Q: The target is a cold-shock protein from Pseudonocardiaceae: MSTPPEQIPEHAAEQATVYRVADDGSVTVLRDDGLLVDADAAAVAEGGWRLLRPGQRVAVHRDGHGRVTAVRPPAG

The starting nanobody, numbered sequentially along its chain, is: QVQLVESGGGLVQAGGSLRLSCAASGYGASNYDYGWFRQAPGKEREGVAAMNKDGDLILYADSVKGRFTISRDKGKNTVYLQMDSLKPEDTATYYCAALSPNPGYKLDPQWGQGTQVTVSS

The two are predicted to dock like this:
Amino acid sequence: MSTPPEQIPEHAAEQATVYRVADDGSVTVLRDDGLLVDADAAAVAEGGWRLLRPGQRVAVHRDGHGRVTAVRPPAG
Amino acid sequence: QVQLVESGGGLVQAGGSLRLSCAASGYGASNYDYGWFRQAPGKEREGVAAMNKDGDLILYADSVKGRFTISRDKGKNTVYLQMDSLKPEDTATYYCAALSPNPGYKLDPQWGQGTQVTVSS
Repeated sequence: MSTPPEQIPEHAAEQATVYRVADDGSVTVLRDDGLLVDADAAAVAEGGWRLLRPGQRVAVHRDGHGRVTAVRPPAG
Repeated sequence: QVQLVESGGGLVQAGGSLRLSCAASGYGASNYDYGWFRQAPGKEREGVAAMNKDGDLILYADSVKGRFTISRDKGKNTVYLQMDSLKPEDTATYYCAALSPNPGYKLDPQWGQGTQVTVSS
């Protein structure tokens, strides 16, 4: 187990930072625990972004099967 | 598996600079993306900067853009974080990580032990 000492709760929205934005509208985000996560264009569209760019903070939402369903602005 | 050793932390006054180093070793170390993360007491860990193996994809968190620079010495598998214009809010333990290399893989990131950065006002 190489995860950091403090873990992100499994059922909470995952905090992450945009790492790469692809030409097809999909993104790769970097979770605060070092994991790279892909989100497809549909999940990105759920967030209503005008312009998503590397360095932005995002919240990753998943369904009950672990599939990424949305990349949204963080709460607050 | 890679092994990561951070160094370069310390005490510095606001407005000052520090350069962190992360020496990576082990099988495949040259093929990882690397990132710097930080965690202040009582706060969640957050990503600060990251770069891919070729250096053509670079991430900076908005909170550090224009003040921090990530770089990488390909020949020595050393990743650096140059931190300029430091603020008390930058006080944290800074960690280097070899990022999980593939979306969808269940591989854990590899972490260093951390180095303390303290910025006094």

A: All structures and outcomes here are computed predictions, not laboratory measurements.

Q: Would the S100F+Q110E variant be preferred over the starting nanobody?

A: No, the start is predicted to bind better. In CDR3, Ser100 forms a backbone hydrogen bond with target Gly34 and rests against Leu35, while binder Gln110 makes no lasting contact. The variant cannot be placed reliably. A bulky phenylalanine may crowd this target strand, but neither substitution is tested alone.

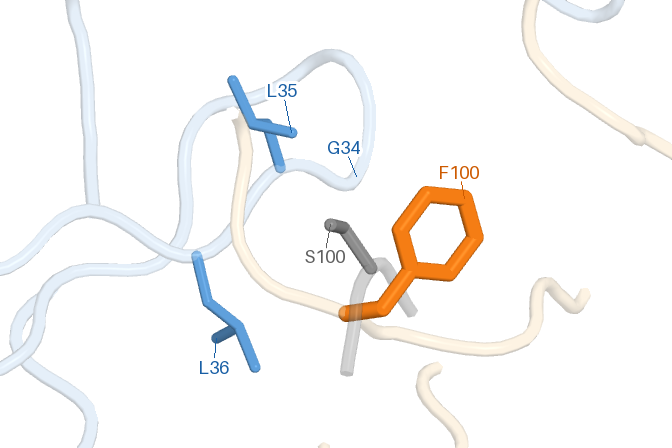
S100F overlaid on the parent pose near Gly34, Leu35 and Leu36, with the old side chain gray, the new one orange and target residues blue. Each close-up shows one of several predicted models, with close polar atoms joined by dashes; a bond that most other predictions lack is treated as absent in the text.

Q: How would D33Q+L99F change engagement with the target?

A: It greatly weakens predicted engagement, leaving the binding geometry uncertain. In the parent sequence, CDR1's Asp33 hydrogen-bonds to target Tyr19, and CDR3's Leu99 nestles against target Leu30, Gly34 and Leu36. Glutamine removes a charge and phenylalanine adds a rigid ring; either could disturb the fit.

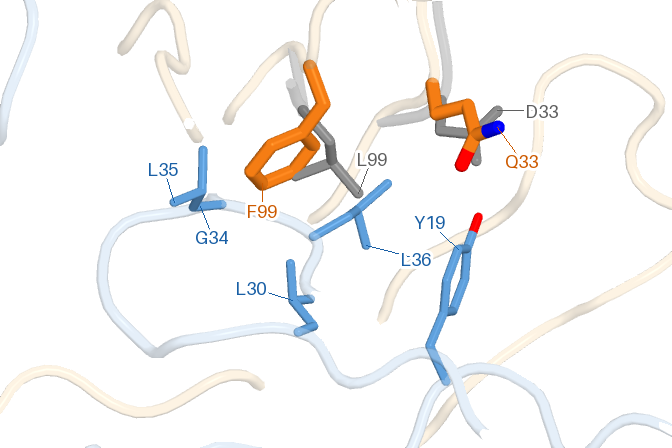
D33Q+L99F overlaid on the parent pose near target Tyr19, Leu30 and Leu36.

Q: What does D33W+L99I do to affinity?

A: It lowers predicted affinity sharply, and no dependable complex emerges. Tryptophan puts a large ring where aspartate bonded to target Tyr19. Isoleucine stays hydrophobic but branches nearer the backbone, so it may fit target Leu30 and Leu36 less well. Their effects cannot be separated.

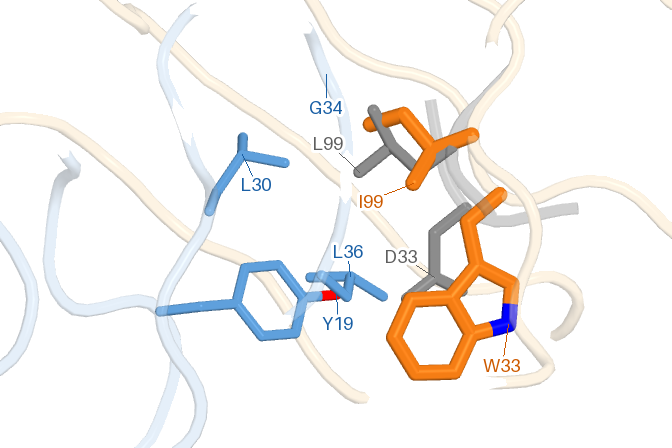
D33W+L99I with target Tyr19, Leu30, Gly34 and Leu36.

Q: Does L57V compromise recognition?

A: No, predicted recognition is essentially unaffected. CDR2's Leu57 lies against target Tyr19 and Arg20, which the shorter valine no longer reaches. Binder Ile58 picks up contact with Tyr19, perhaps offsetting this and a few losses elsewhere. The parent sequence stays.

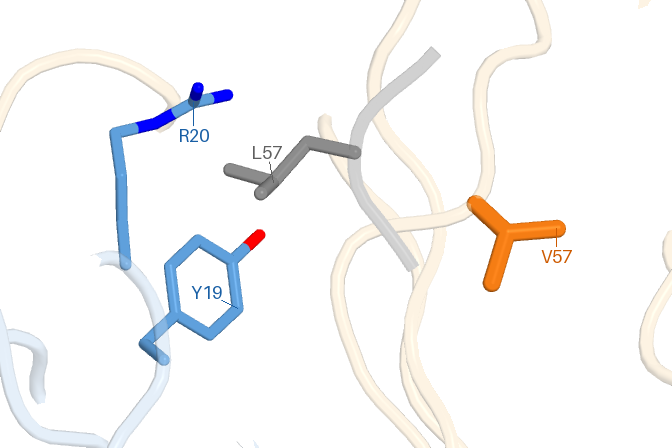
L57V beside target Tyr19 and Arg20.

Q: Would L59R be preferred over the parent sequence?

A: No, the parent is predicted to bind far better. Leu59 in CDR2 covers target Thr17, Tyr19 and Leu30, and with arginine the nanobody finds no clear placement. This largely nonpolar patch probably accommodates a long, charged side chain poorly.

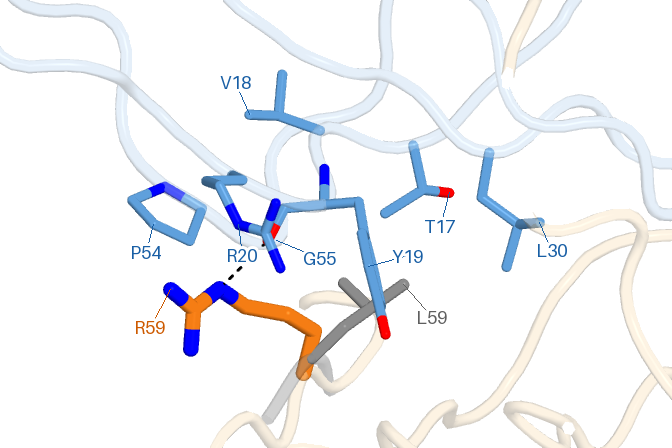
L59R near target Thr17, Tyr19 and Leu30.

Q: How would L59N+S100T change engagement?

A: Modelled engagement is much weaker, with no trustworthy arrangement of the two chains. Asparagine brings a polar amide to the same nonpolar patch, and threonine adds a branch beside the backbone bond to target Gly34. Lost hydrophobic contact would fit the arginine result, though threonine may contribute.

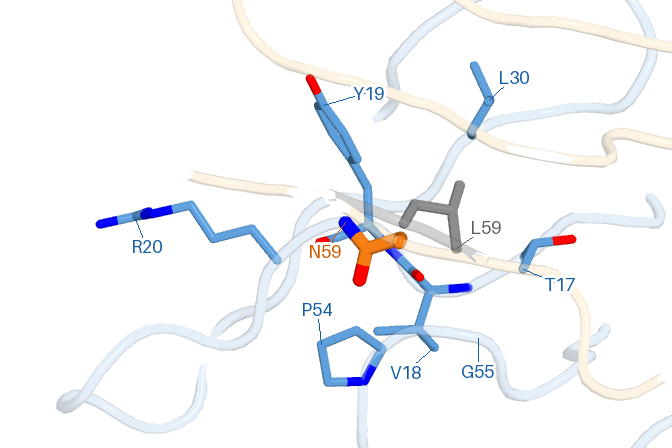
L59N overlaid on the parent pose near target Thr17, Tyr19 and Leu30.

Q: What does P101E do to affinity?

A: Nothing meaningful; predicted affinity holds steady. CDR3's Pro101 has no regular partner, and glutamate only grazes target Leu36, while binder Ser100 slips off target Leu35. The new charge appears to gain little, and the substitution is not kept.

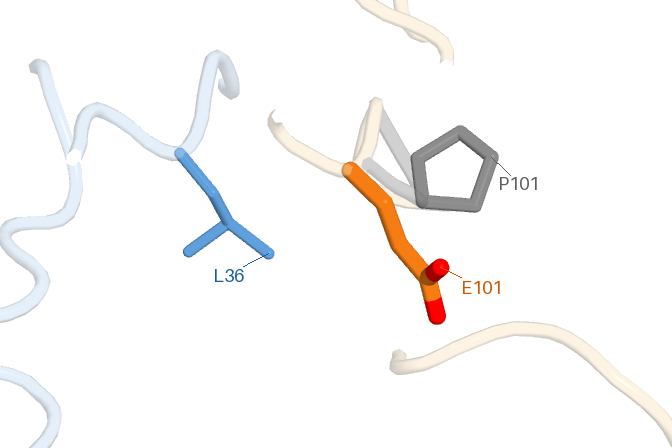
P101E beside target Leu36.

Q: Does G28S+Y32S compromise recognition?

A: Yes, predicted recognition suffers. Neither CDR1 position touches the target consistently, before or after. Framework Lys65 loses its hydrogen bond to the backbone of target Pro54, but the contacts do not explain how that follows from these substitutions.

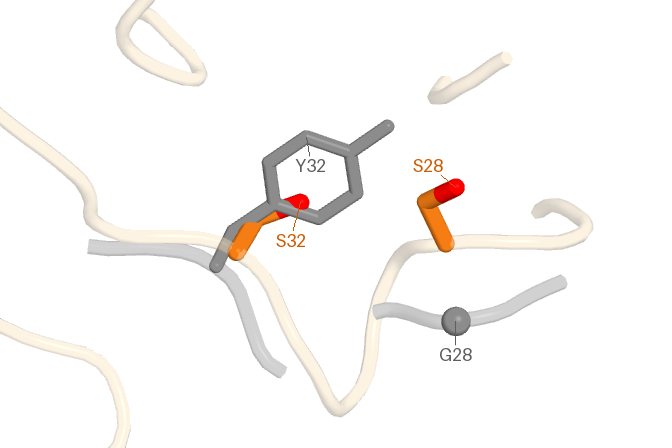
G28S+Y32S, with no target residue close enough to draw.

Q: Would D33E+P109D be preferred over the parent sequence?

A: No, the parent is expected to bind far better, and the variant's position is unresolved. Glutamate lengthens the side chain that bonds to target Tyr19. Aspartate replaces a CDR3 proline resting on target Gly34, bringing negative charge near target Asp33. Repulsion is plausible, though neither change is isolated.

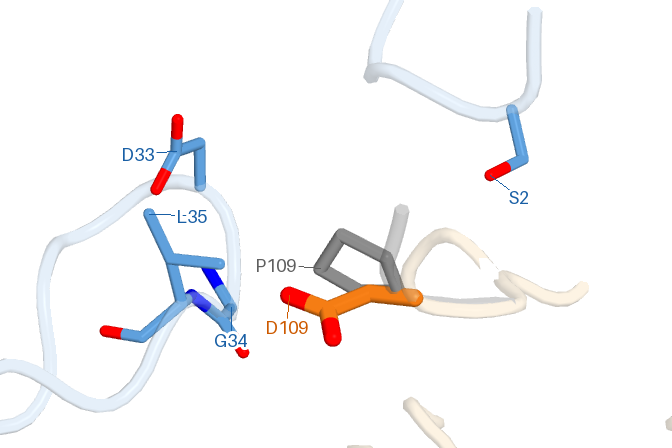
P109D overlaid on the parent pose near target Asp33, Gly34 and Leu35.

Q: How would L99A+L107N change engagement?

A: It weakens predicted engagement severely, leaving no well-defined complex. Alanine removes most of the side chain that meets target Leu30, Gly34 and Leu36. Binder Leu107 has no persistent target contact, but asparagine there could still alter the shape of CDR3.

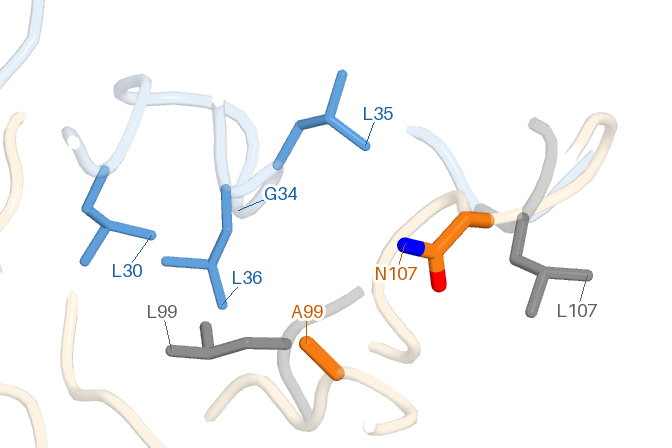
L99A+L107N overlaid on the parent pose near target Leu30, Gly34 and Leu36.

Q: What does D33G+N52D do to affinity?

A: It lowers computed affinity, and the docking becomes uncertain. Binder Asp33 and CDR2's Asn52 both hydrogen-bond with target Tyr19, the latter through a backbone contact. Glycine removes one side chain and aspartate makes the other negative, so either could unsettle the bonding there.

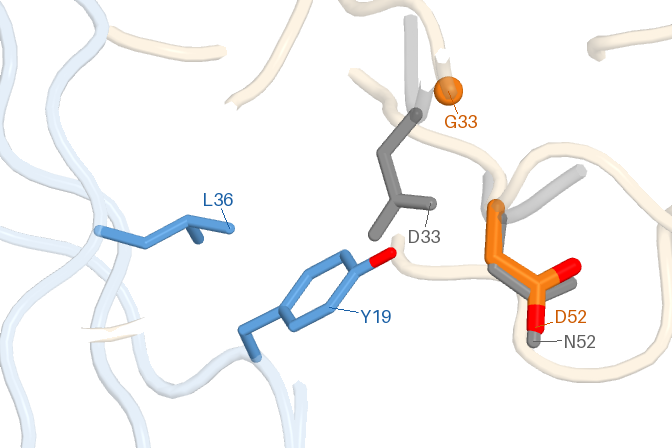
D33G+N52D with target Tyr19 and Leu36.

Q: Does L57Y compromise recognition?

A: No, predicted recognition improves. Tyrosine keeps leucine's contacts with target Tyr19 and Arg20 and adds a hydrogen bond to the Tyr19 backbone, although binder Asn52 loses its bond. Binder Leu59 trades target Leu30 for Val18 and Pro54. A ring tipped with a hydroxyl seems well suited to this strand, and L57Y joins the parent sequence.

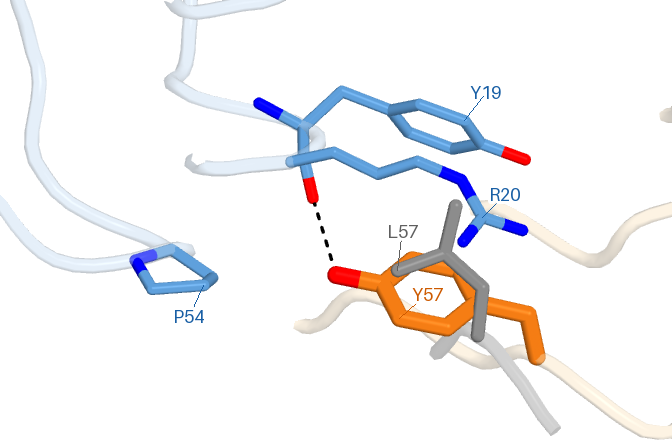
L57Y with target Tyr19, Arg20 and Pro54.

Q: Would L99N be preferred over this new parent?

A: No, the parent is predicted to bind far better, and the variant has no convincing placement. Asparagine is near leucine in size but polar, so this lone substitution suggests that target Leu30, Gly34 and Leu36 need a hydrophobic partner.

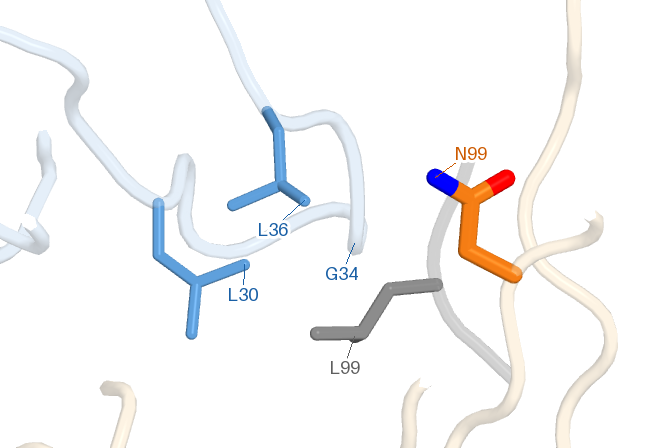
L99N overlaid on the parent pose near target Leu30, Gly34 and Leu36.

Q: How would L59I+Y105H change engagement?

A: It strengthens predicted engagement. Isoleucine retains target Tyr19 and Pro54 but gives up Thr17 and Val18, while CDR3 position 105 makes no sustained contact as either tyrosine or histidine. The thinner contacts do not explain the gain, and neither substitution can claim it alone. Both are carried forward.

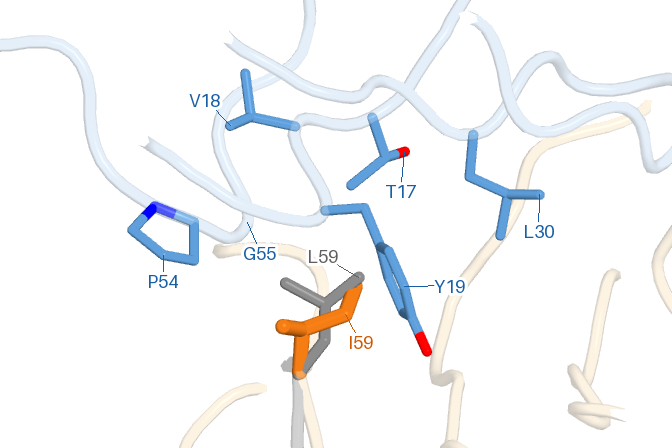
L59I near target Thr17, Val18, Tyr19 and Pro54.

Q: What does Y57L+I59L do to affinity?

A: It lowers predicted affinity. Both original leucines return, with binder His105 still present. Position 57 loses its hydrogen bond to the backbone of target Tyr19, and position 59 shifts from target Pro54 back to Thr17 and Leu30. This supports keeping Tyr57 and Ile59 as a pair.

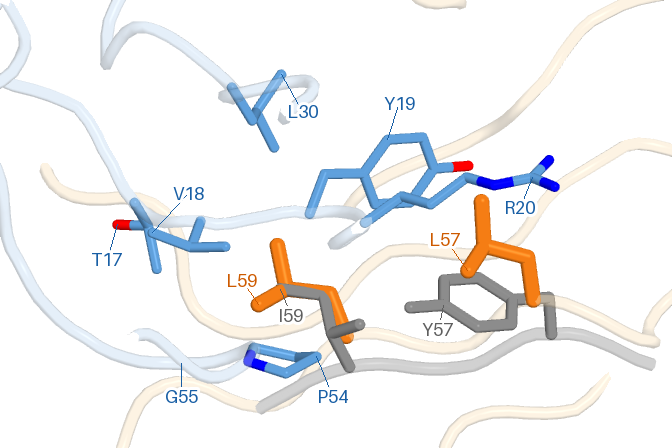
Y57L+I59L near target Tyr19, Arg20, Leu30 and Pro54.

Q: Does S100D+P101L compromise recognition?

A: No, modelled recognition improves. Ser100's backbone bonds to target Gly34 and Leu36 give way to an aspartate that merely brushes Leu36. Pro101 only skimmed Leu36, whereas leucine settles against target Tyr19, which binder Asp33 and Ala50 release. Binder His105 now touches target Leu36 and hydrogen-bonds to its backbone. CDR3 seems to rearrange, with the credit undivided, and both substitutions are kept.

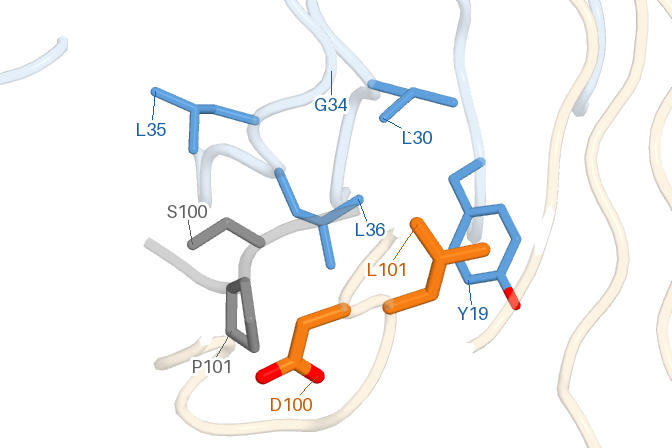
S100D+P101L near target Tyr19, Gly34 and Leu36.

Q: Which design is best overall?

A: The one carrying L57Y+L59I+S100D+P101L+Y105H, which is predicted to bind far better than the start, with a confidently modelled interface: QVQLVESGGGLVQAGGSLRLSCAASGYGASNYDYGWFRQAPGKEREGVAAMNKDGDYIIYADSVKGRFTISRDKGKNTVYLQMDSLKPEDTATYYCAALDLNPGHKLDPQWGQGTQVTVSS

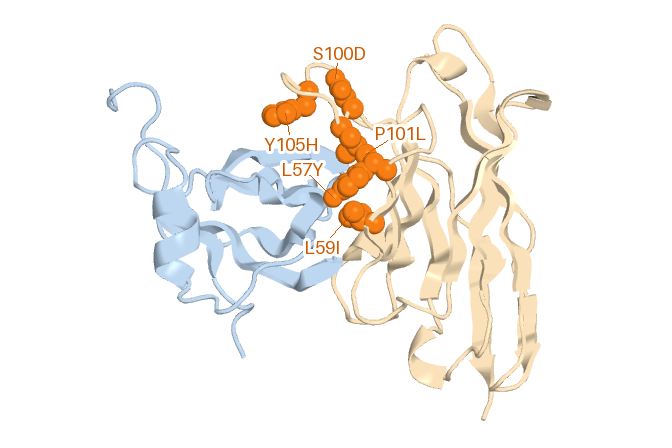
The final complex, with the target pale blue, the binder pale orange and the substituted side chains as orange spheres.

Q: What does this target want from a binder?

A: The predictions favor covering two neighboring areas. Around target Tyr19, they favor a tyrosine at binder position 57 that packs and hydrogen-bonds, with aliphatic Ile59 and Leu101 alongside. Around target Leu30 and Gly34, they favor Leu99, accompanied by Phe37, Pro109 and Trp111. Binder His105 adds hydrogen bonds to target Leu36 and Asp38. Framework Gly47, Asp62 and Lys65 bond to target Asp32, Gly55 and Pro54 respectively, though these binder positions are never varied.

The predictions disfavor charged or polar replacements at binder position 59 and any departure tried from Leu99, although only L59R and L99N isolate those effects. Changing binder Asp33 also fares poorly, but always alongside another substitution, and its bond to target Tyr19 is absent from the best design.